Researcher: The target is a ribosomal protein eL8/eL30/eS12/Gadd45 domain-containing protein from Characiphysae.

Target sequence: MVNENKSLVEALQSADADGRVTVGVYECAKIMTDDPDSVSFCVLAMDEEFECDIALQIHFTLIQAFCFDNDISIVRVNDVQRLAEIVSAKDETEDCHCLLITSPADGSWEDPALEKLHMFCEESRRSNDWLPEITLPAR

Starting nanobody, numbered sequentially along the chain: EVQLVESGGGLVQPGRSLTLSCAASGFSDSTWVMGWYRQAPGKQRELVAAILFGLIVPADSVKGRFTISRDNAKNSIYLQMNSLRPEDTALYYCAAFDPHTFDAYWGQGTQVTVSS

In silico complex, binder last:
Amino acid sequence: MVNENKSLVEALQSADADGRVTVGVYECAKIMTDDPDSVSFCVLAMDEEFECDIALQIHFTLIQAFCFDNDISIVRVNDVQRLAEIVSAKDETEDCHCLLITSPADGSWEDPALEKLHMFCEESRRSNDWLPEITLPAR
Amino acid sequence: EVQLVESGGGLVQPGRSLTLSCAASGFSDSTWVMGWYRQAPGKQRELVAAILFGLIVPADSVKGRFTISRDNAKNSIYLQMNSLRPEDTALYYCAAFDPHTFDAYWGQGTQVTVSS
Repeated sequence: MVNENKSLVEALQSADADGRVTVGVYECAKIMTDDPDSVSFCVLAMDEEFECDIALQIHFTLIQAFCFDNDISIVRVNDVQRLAEIVSAKDETEDCHCLLITSPADGSWEDPALEKLHMFCEESRRSNDWLPEITLPAR
Repeated sequence: EVQLVESGGGLVQPGRSLTLSCAASGFSDSTWVMGWYRQAPGKQRELVAAILFGLIVPADSVKGRFTISRDNAKNSIYLQMNSLRPEDTALYYCAAFDPHTFDAYWGQGTQVTVSS
């Protein structure tokens, strides 16, 4: 679906403005363990560094397994630098291999872009694609 | 400096069990991924099982037979290997992975040989 890439950028920007984006493989894994019910969406950057880095691969394997077991929507992208640009207000180290969007604590309205992403992930899983790729717009 | 020391390997008959141990030093908390890899002669090193906090992933080939566990007080991980098969014969390595630098650290390996 063509709208997935726009929806991903919009959902990340909205969550980041609201302070609901967590950045980093370690920080994301810790939230998943400590407060799994707060996790709404996960993004993994599977770029050339990922393909050559056994440590990054094993971290991603653990995160994917957790998302699958807990029905957390998850996608992959191949552009870590573009992710960093989208959420740059929080990235002092520019290491954006894993991002999480967390739910608002008070149960406020859900972002329409995020809702579209959930539907995209559900459709992908019905087609046996458990880690669908989204191509981020070039900038 | 990070060090990983495996023990518990040996020669066993098919259907038997072994427990591997890995004592770690040079880091002191559970924030690092730790795991077991194995390498059979003429094959690539492959993941057996890994653990981070309460997250666990066994390889499909050992699912249901091998169980990884972690003792944070002893800074150690273990691999309980049940229902061993000749194809489990390999040099088993303990590994630890820094989540911030992505550096990988490896032990010297312990040999497991399953022979009928």

Modeller: The structures and their effects on binding are all computed, and none has been tested experimentally.

Researcher: Would F53L, in the binder's CDR2, be predicted to bind more weakly than the start, or more strongly?

Modeller: More strongly, most likely. Leucine keeps phenylalanine's contacts with target Y26, A29, K30 and T33. Binder L52 now reaches target A29, binder L55 reaches target M32, and the binder's G54 backbone hydrogen-bonds to target T33. The smaller side chain may let the loop settle closer. This variant becomes the parent for the next step.

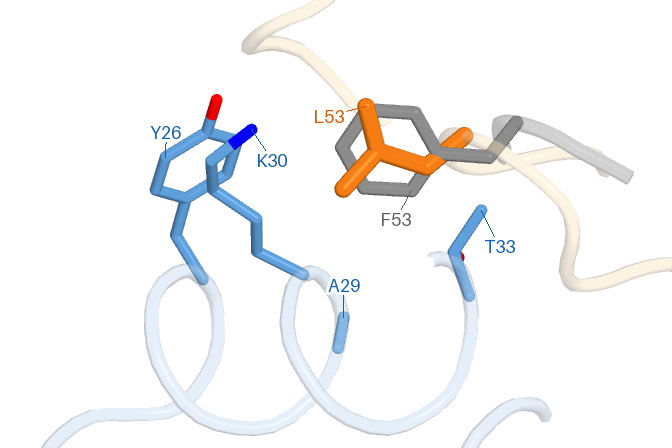
F53L beside target Y26, A29, K30 and T33, with the old side chain gray, the new one orange and target residues blue. In every panel, a dashed line is a polar contact in that particular model; a bond that most other predictions lack is treated as absent in the text.

Researcher: True or false: V57T, also in CDR2, strengthens predicted binding.

Modeller: False; it is essentially unchanged. Threonine, similar in shape to valine but more polar, keeps target T61 and L62 and loses A65. The parent keeps valine.

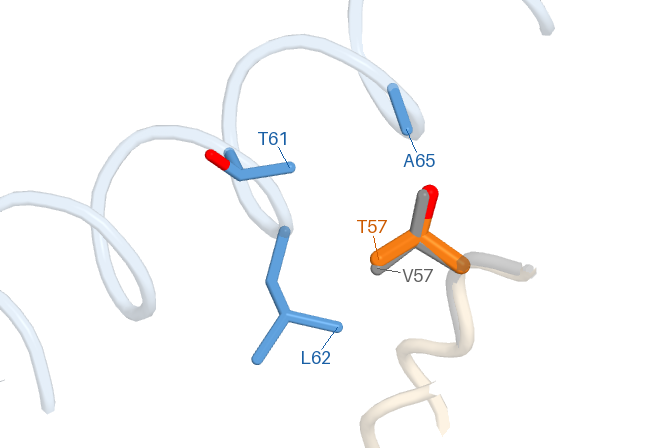
V57T with target T61, L62 and A65.

Researcher: True or false: with F97N in CDR3, the binder is expected to hold less tightly than the parent.

Modeller: True, so phenylalanine stays. Its ring lies against target I54, A55 and I58, whereas asparagine only grazes A55 and H59. Binder Y37 and W106 also lose target I54, and binder A50 loses target I58. A small polar group probably covers this hydrophobic patch poorly.

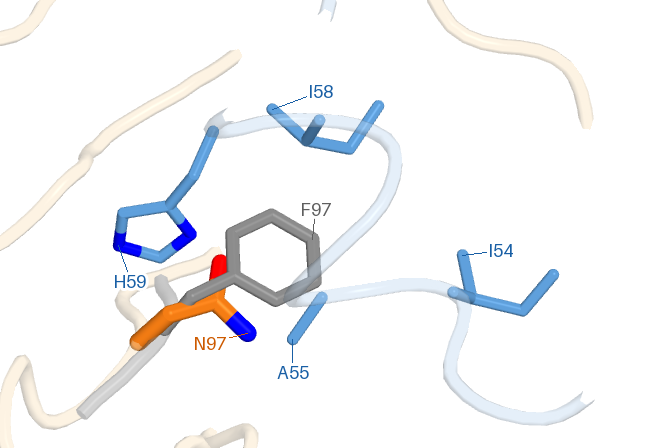
F97N with target I54, A55, I58 and H59.

Researcher: Does V33Y, in CDR1, weaken the modelled interaction?

Modeller: Yes, greatly, and it is dropped. Valine sits against target I58, H59 and L62. The tyrosine variant cannot be placed reliably, so a lack of room for the ring is only an inference.

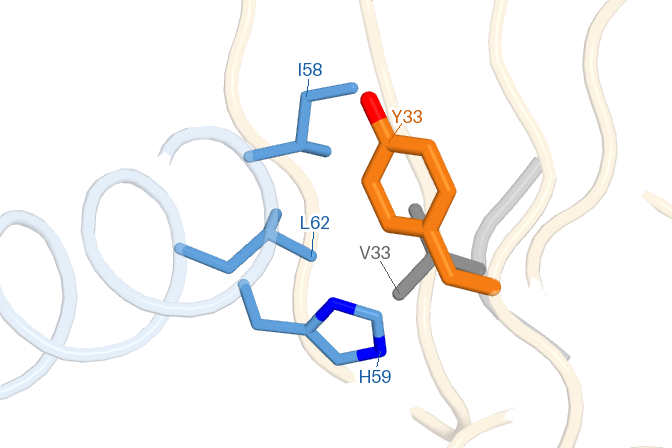
V33Y with target I58, H59 and L62.

Researcher: Suppose P58Y goes into CDR2. What happens to binding?

Modeller: It is predicted to increase, and the substitution joins F53L in the parent. Neither proline nor tyrosine touches the target consistently, so contacts don't explain the gain.

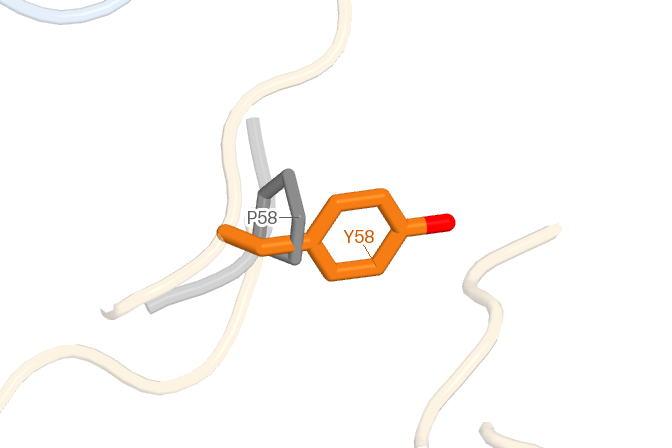
P58Y, with no target residue near enough to be drawn.

Researcher: Should F102V, in CDR3, bind better or worse than the parent?

Modeller: Neither; the prediction is about the same. Phenylalanine touches target A55, L56, H59 and D95, while valine touches D53 instead, and binder Y37 loses target I54. The contacts don't reveal why this costs so little. Phenylalanine stays.

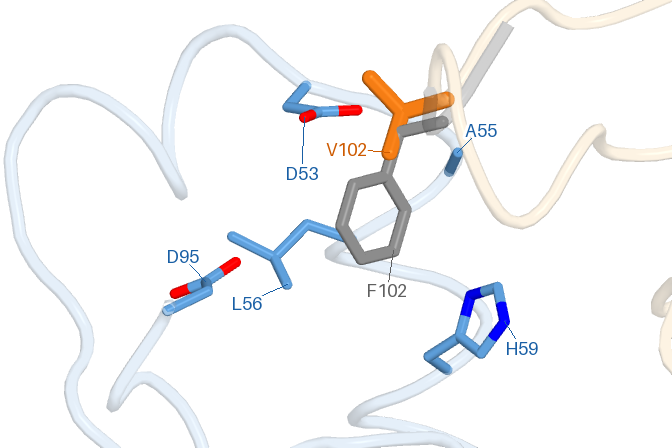
F102V with target D53, A55, L56, H59 and D95.

Researcher: Would V33T, in CDR1, give weaker or stronger predicted binding than the parent?

Modeller: Stronger, most likely. Threonine gives up valine's contacts with target I58 and L62, but stays against H59 and hydrogen-bonds to it. Binder F97 and P99 also gain target H59, and binder H100 gains target Y26. A hydroxyl on a valine-sized side chain seems to suit the histidine's polar ring. V33T is carried forward.

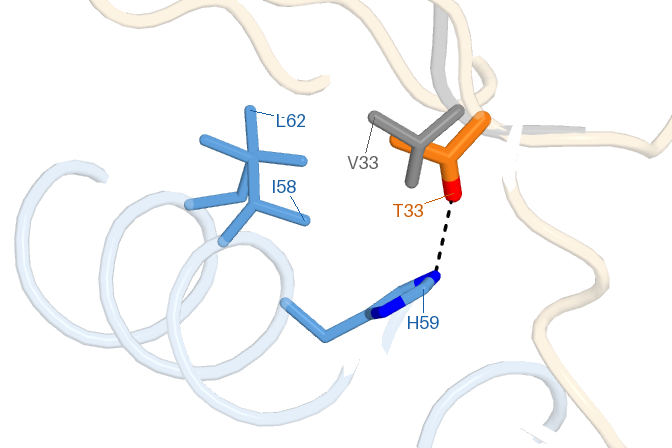
V33T with target I58, H59 and L62.

Researcher: True or false: H100R, in CDR3, strengthens computed binding.

Modeller: False; it hardly moves. Both side chains rest on target Y26, and arginine replaces the hydrogen bond to target E27 with a salt bridge, while binder F102 loses target D95. The cost of shedding water may offset the charge pairing. Histidine remains.

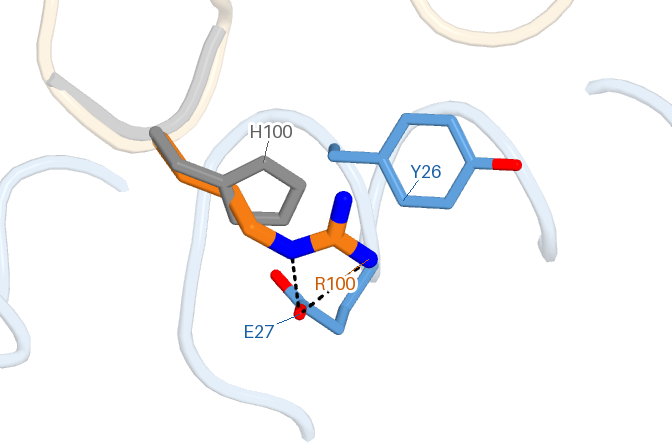
H100R with target Y26 and E27.

Researcher: True or false: the CDR1 variant T31S is predicted to bind less tightly than the parent.

Modeller: False; they are roughly equal. Serine touches target Y26 as threonine does, suggesting the methyl group is dispensable. Binder H100 loses its hydrogen bond to target E27 without evident cost. The parent is unchanged.

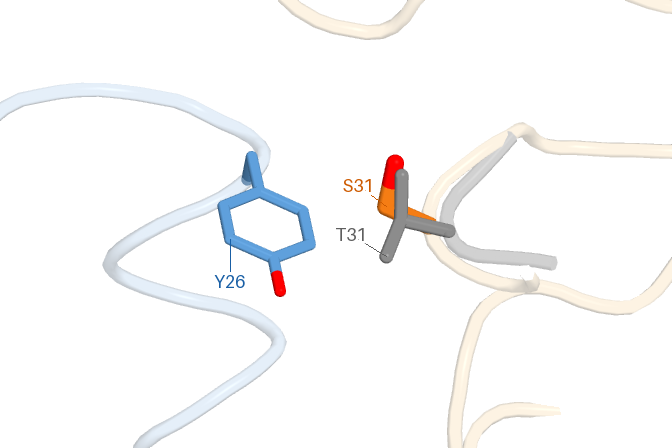
T31S with target Y26.

Researcher: Does L55R, in CDR2, weaken the modelled interaction?

Modeller: Yes, severely. Leucine nestles among target A29, M32, L62, I63 and F66. Arginine keeps only F66, adding a salt bridge to target D69. Binder L52 gains target L62, but binder A50 loses it, binder L53 loses target Y26, and the backbone bond from binder G54 to target T33 disappears. The salt bridge apparently cannot repay the lost hydrophobic fit, so leucine stays.

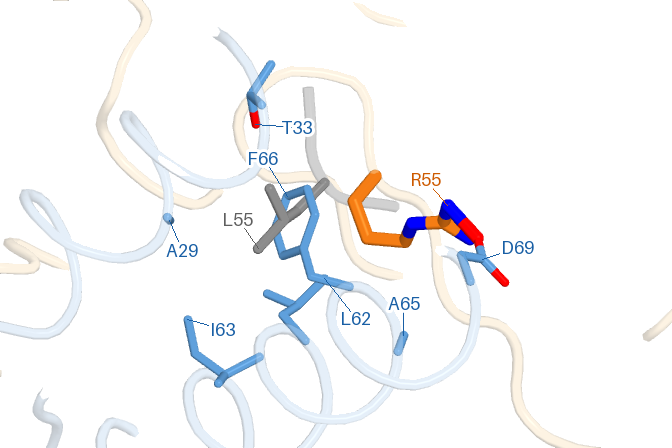
L55R with target A29, T33, L62, I63, F66 and D69.

Researcher: If the next step introduces V57S in CDR2, what happens to binding?

Modeller: It is expected to stay put. Serine retains target T61 and L62 but not A65. Binder T33 and Y37 gain target I58, and binder L47 gains target T61, while binder P99, H100 and F102 lose their links to target H59, E27 and V25, respectively. These shifts may cancel out. Valine is kept.

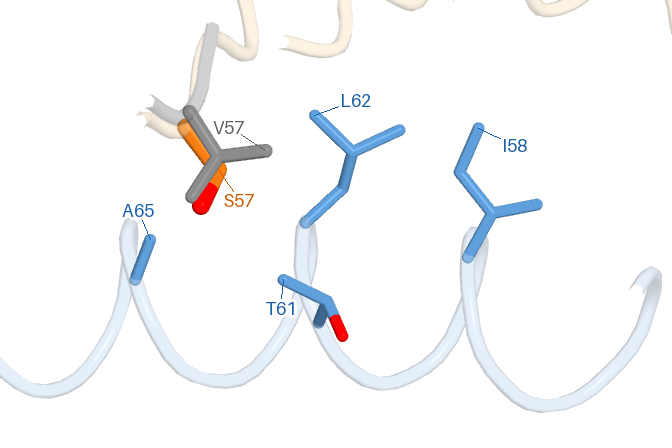
V57S with target I58, T61, L62 and A65.

Researcher: Is L52F, in CDR2, predicted to bind better or worse than the parent?

Modeller: Neither, it's about the same. Leucine touches target A29, and the ring adds V25, Y26, H59 and L62. However, binder L55 loses target A29, binder F97 loses target H59, and binder H100 loses its bond to target E27. The ring may gain partly at its neighbours' expense, and it isn't adopted.

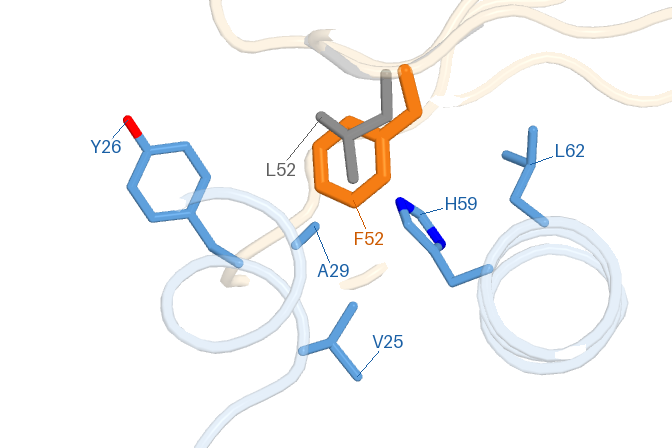
L52F with target V25, Y26, A29, H59 and L62.

Researcher: Would F97R, in CDR3, make computed binding weaker or stronger?

Modeller: Far weaker, most likely. Of phenylalanine's contacts with target A55, I58 and H59, arginine keeps only A55. Binder F102 gains target Y26, but binder Y37 loses target I54, and binder L47 and A50 lose target I58. As with asparagine, a polar side chain seems ill suited to this patch. Phenylalanine remains.

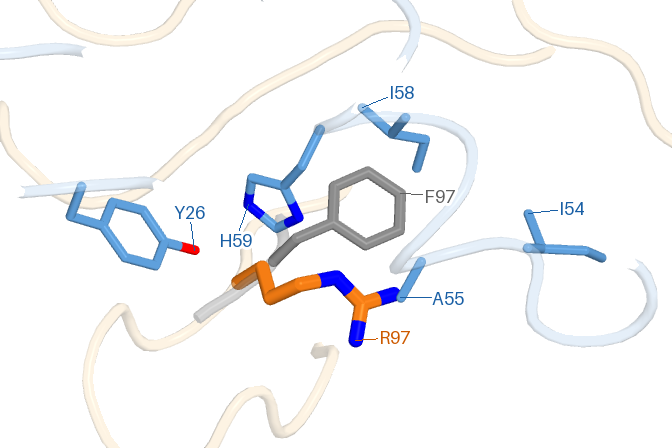
F97R with target Y26, I54, A55, I58 and H59.

Researcher: True or false: T31D, in CDR1, improves predicted binding.

Modeller: False; it is essentially unchanged. Aspartate stays against target Y26 and adds a hydrogen bond to it, but binder H100 loses its bond to target E27, perhaps an even trade. The parent keeps threonine.

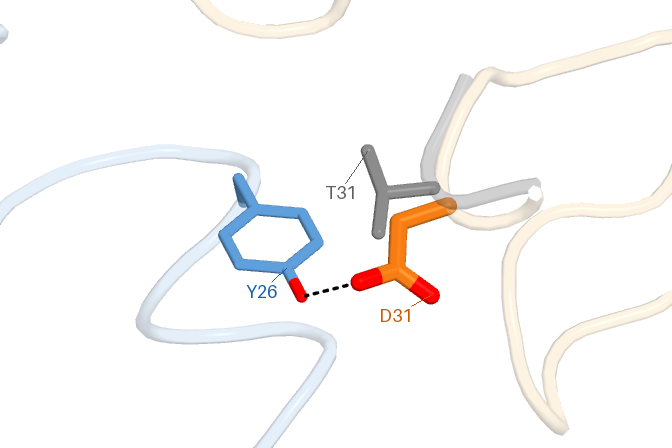
T31D with target Y26.

Researcher: True or false: with T33D in its CDR1, the binder is expected to hold less tightly than the parent.

Modeller: True, far less tightly, so threonine stays. It touches and hydrogen-bonds to target H59, whereas the aspartate variant has no dependable bound arrangement. Burying a charge near the target's hydrophobic I58 and L62 may be too costly.

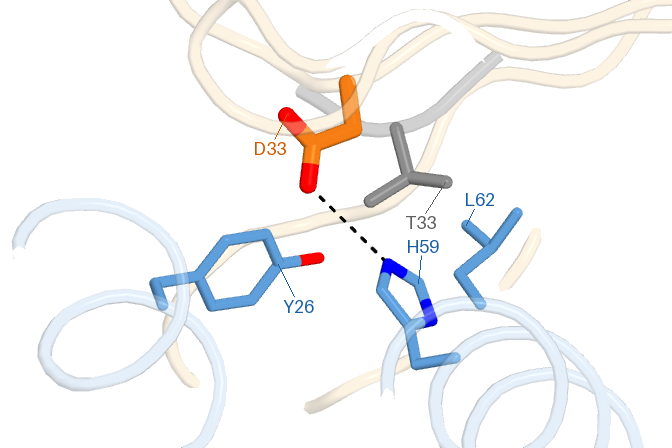
Binder T33D with target Y26, H59 and L62.

Researcher: Does V57T in CDR2 weaken the modelled interaction when made on the current parent?

Modeller: No, it is essentially unaffected. Again threonine keeps target T61 and L62 and loses A65, a contact that appears to matter little. Valine stays.

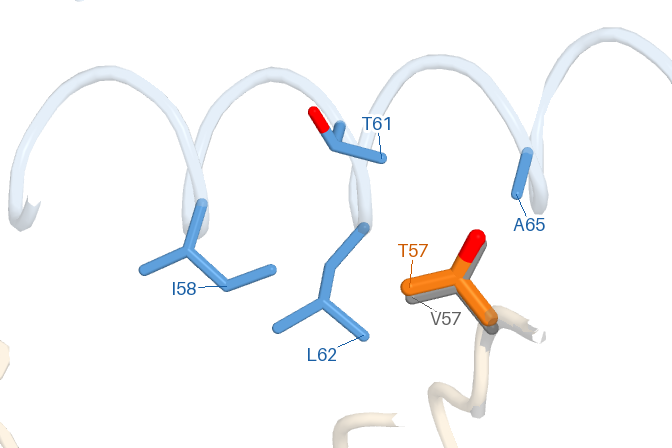
V57T with target I58, T61, L62 and A65.

Researcher: Which design ranks best overall?

Modeller: The one combining V33T, F53L and P58Y. It is predicted to bind far better than the start, with a confidently modelled interface.

Its sequence: EVQLVESGGGLVQPGRSLTLSCAASGFSDSTWTMGWYRQAPGKQRELVAAILLGLIVYADSVKGRFTISRDNAKNSIYLQMNSLRPEDTALYYCAAFDPHTFDAYWGQGTQVTVSS

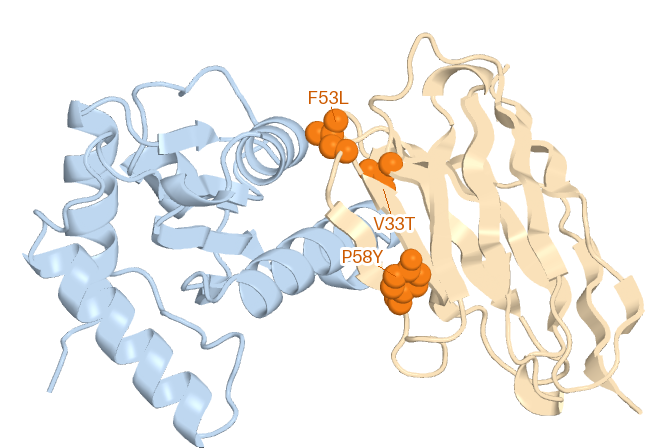
The final complex, with the target pale blue, the binder pale orange and side chains that differ from the start as orange spheres.

Researcher: What does this target want from a binder?

Modeller: The predictions favor hydrophobic cover for its helices, with a few well-placed hydrogen bonds. Binder F97 supplies a ring for target A55, I58 and H59, flanked by framework Y37, L47 and W106 over target I54 and I58. Binder L55 fills the nonpolar patch around target M32, L62 and F66. At binder position 33, small, neutral threonine is preferred, bonding to target H59. Leucine outranks phenylalanine at binder position 53, and tyrosine outranks proline at 58 for reasons the contacts leave open.

Binder positions 31, 52, 57, 100 and 102 tolerate the substitutions tried without predicted gain, even when a hydrogen bond or salt bridge appears. The predictions argue against bulky tyrosine or charged aspartate at binder position 33, arginine at 55, and polar or charged replacements at 97.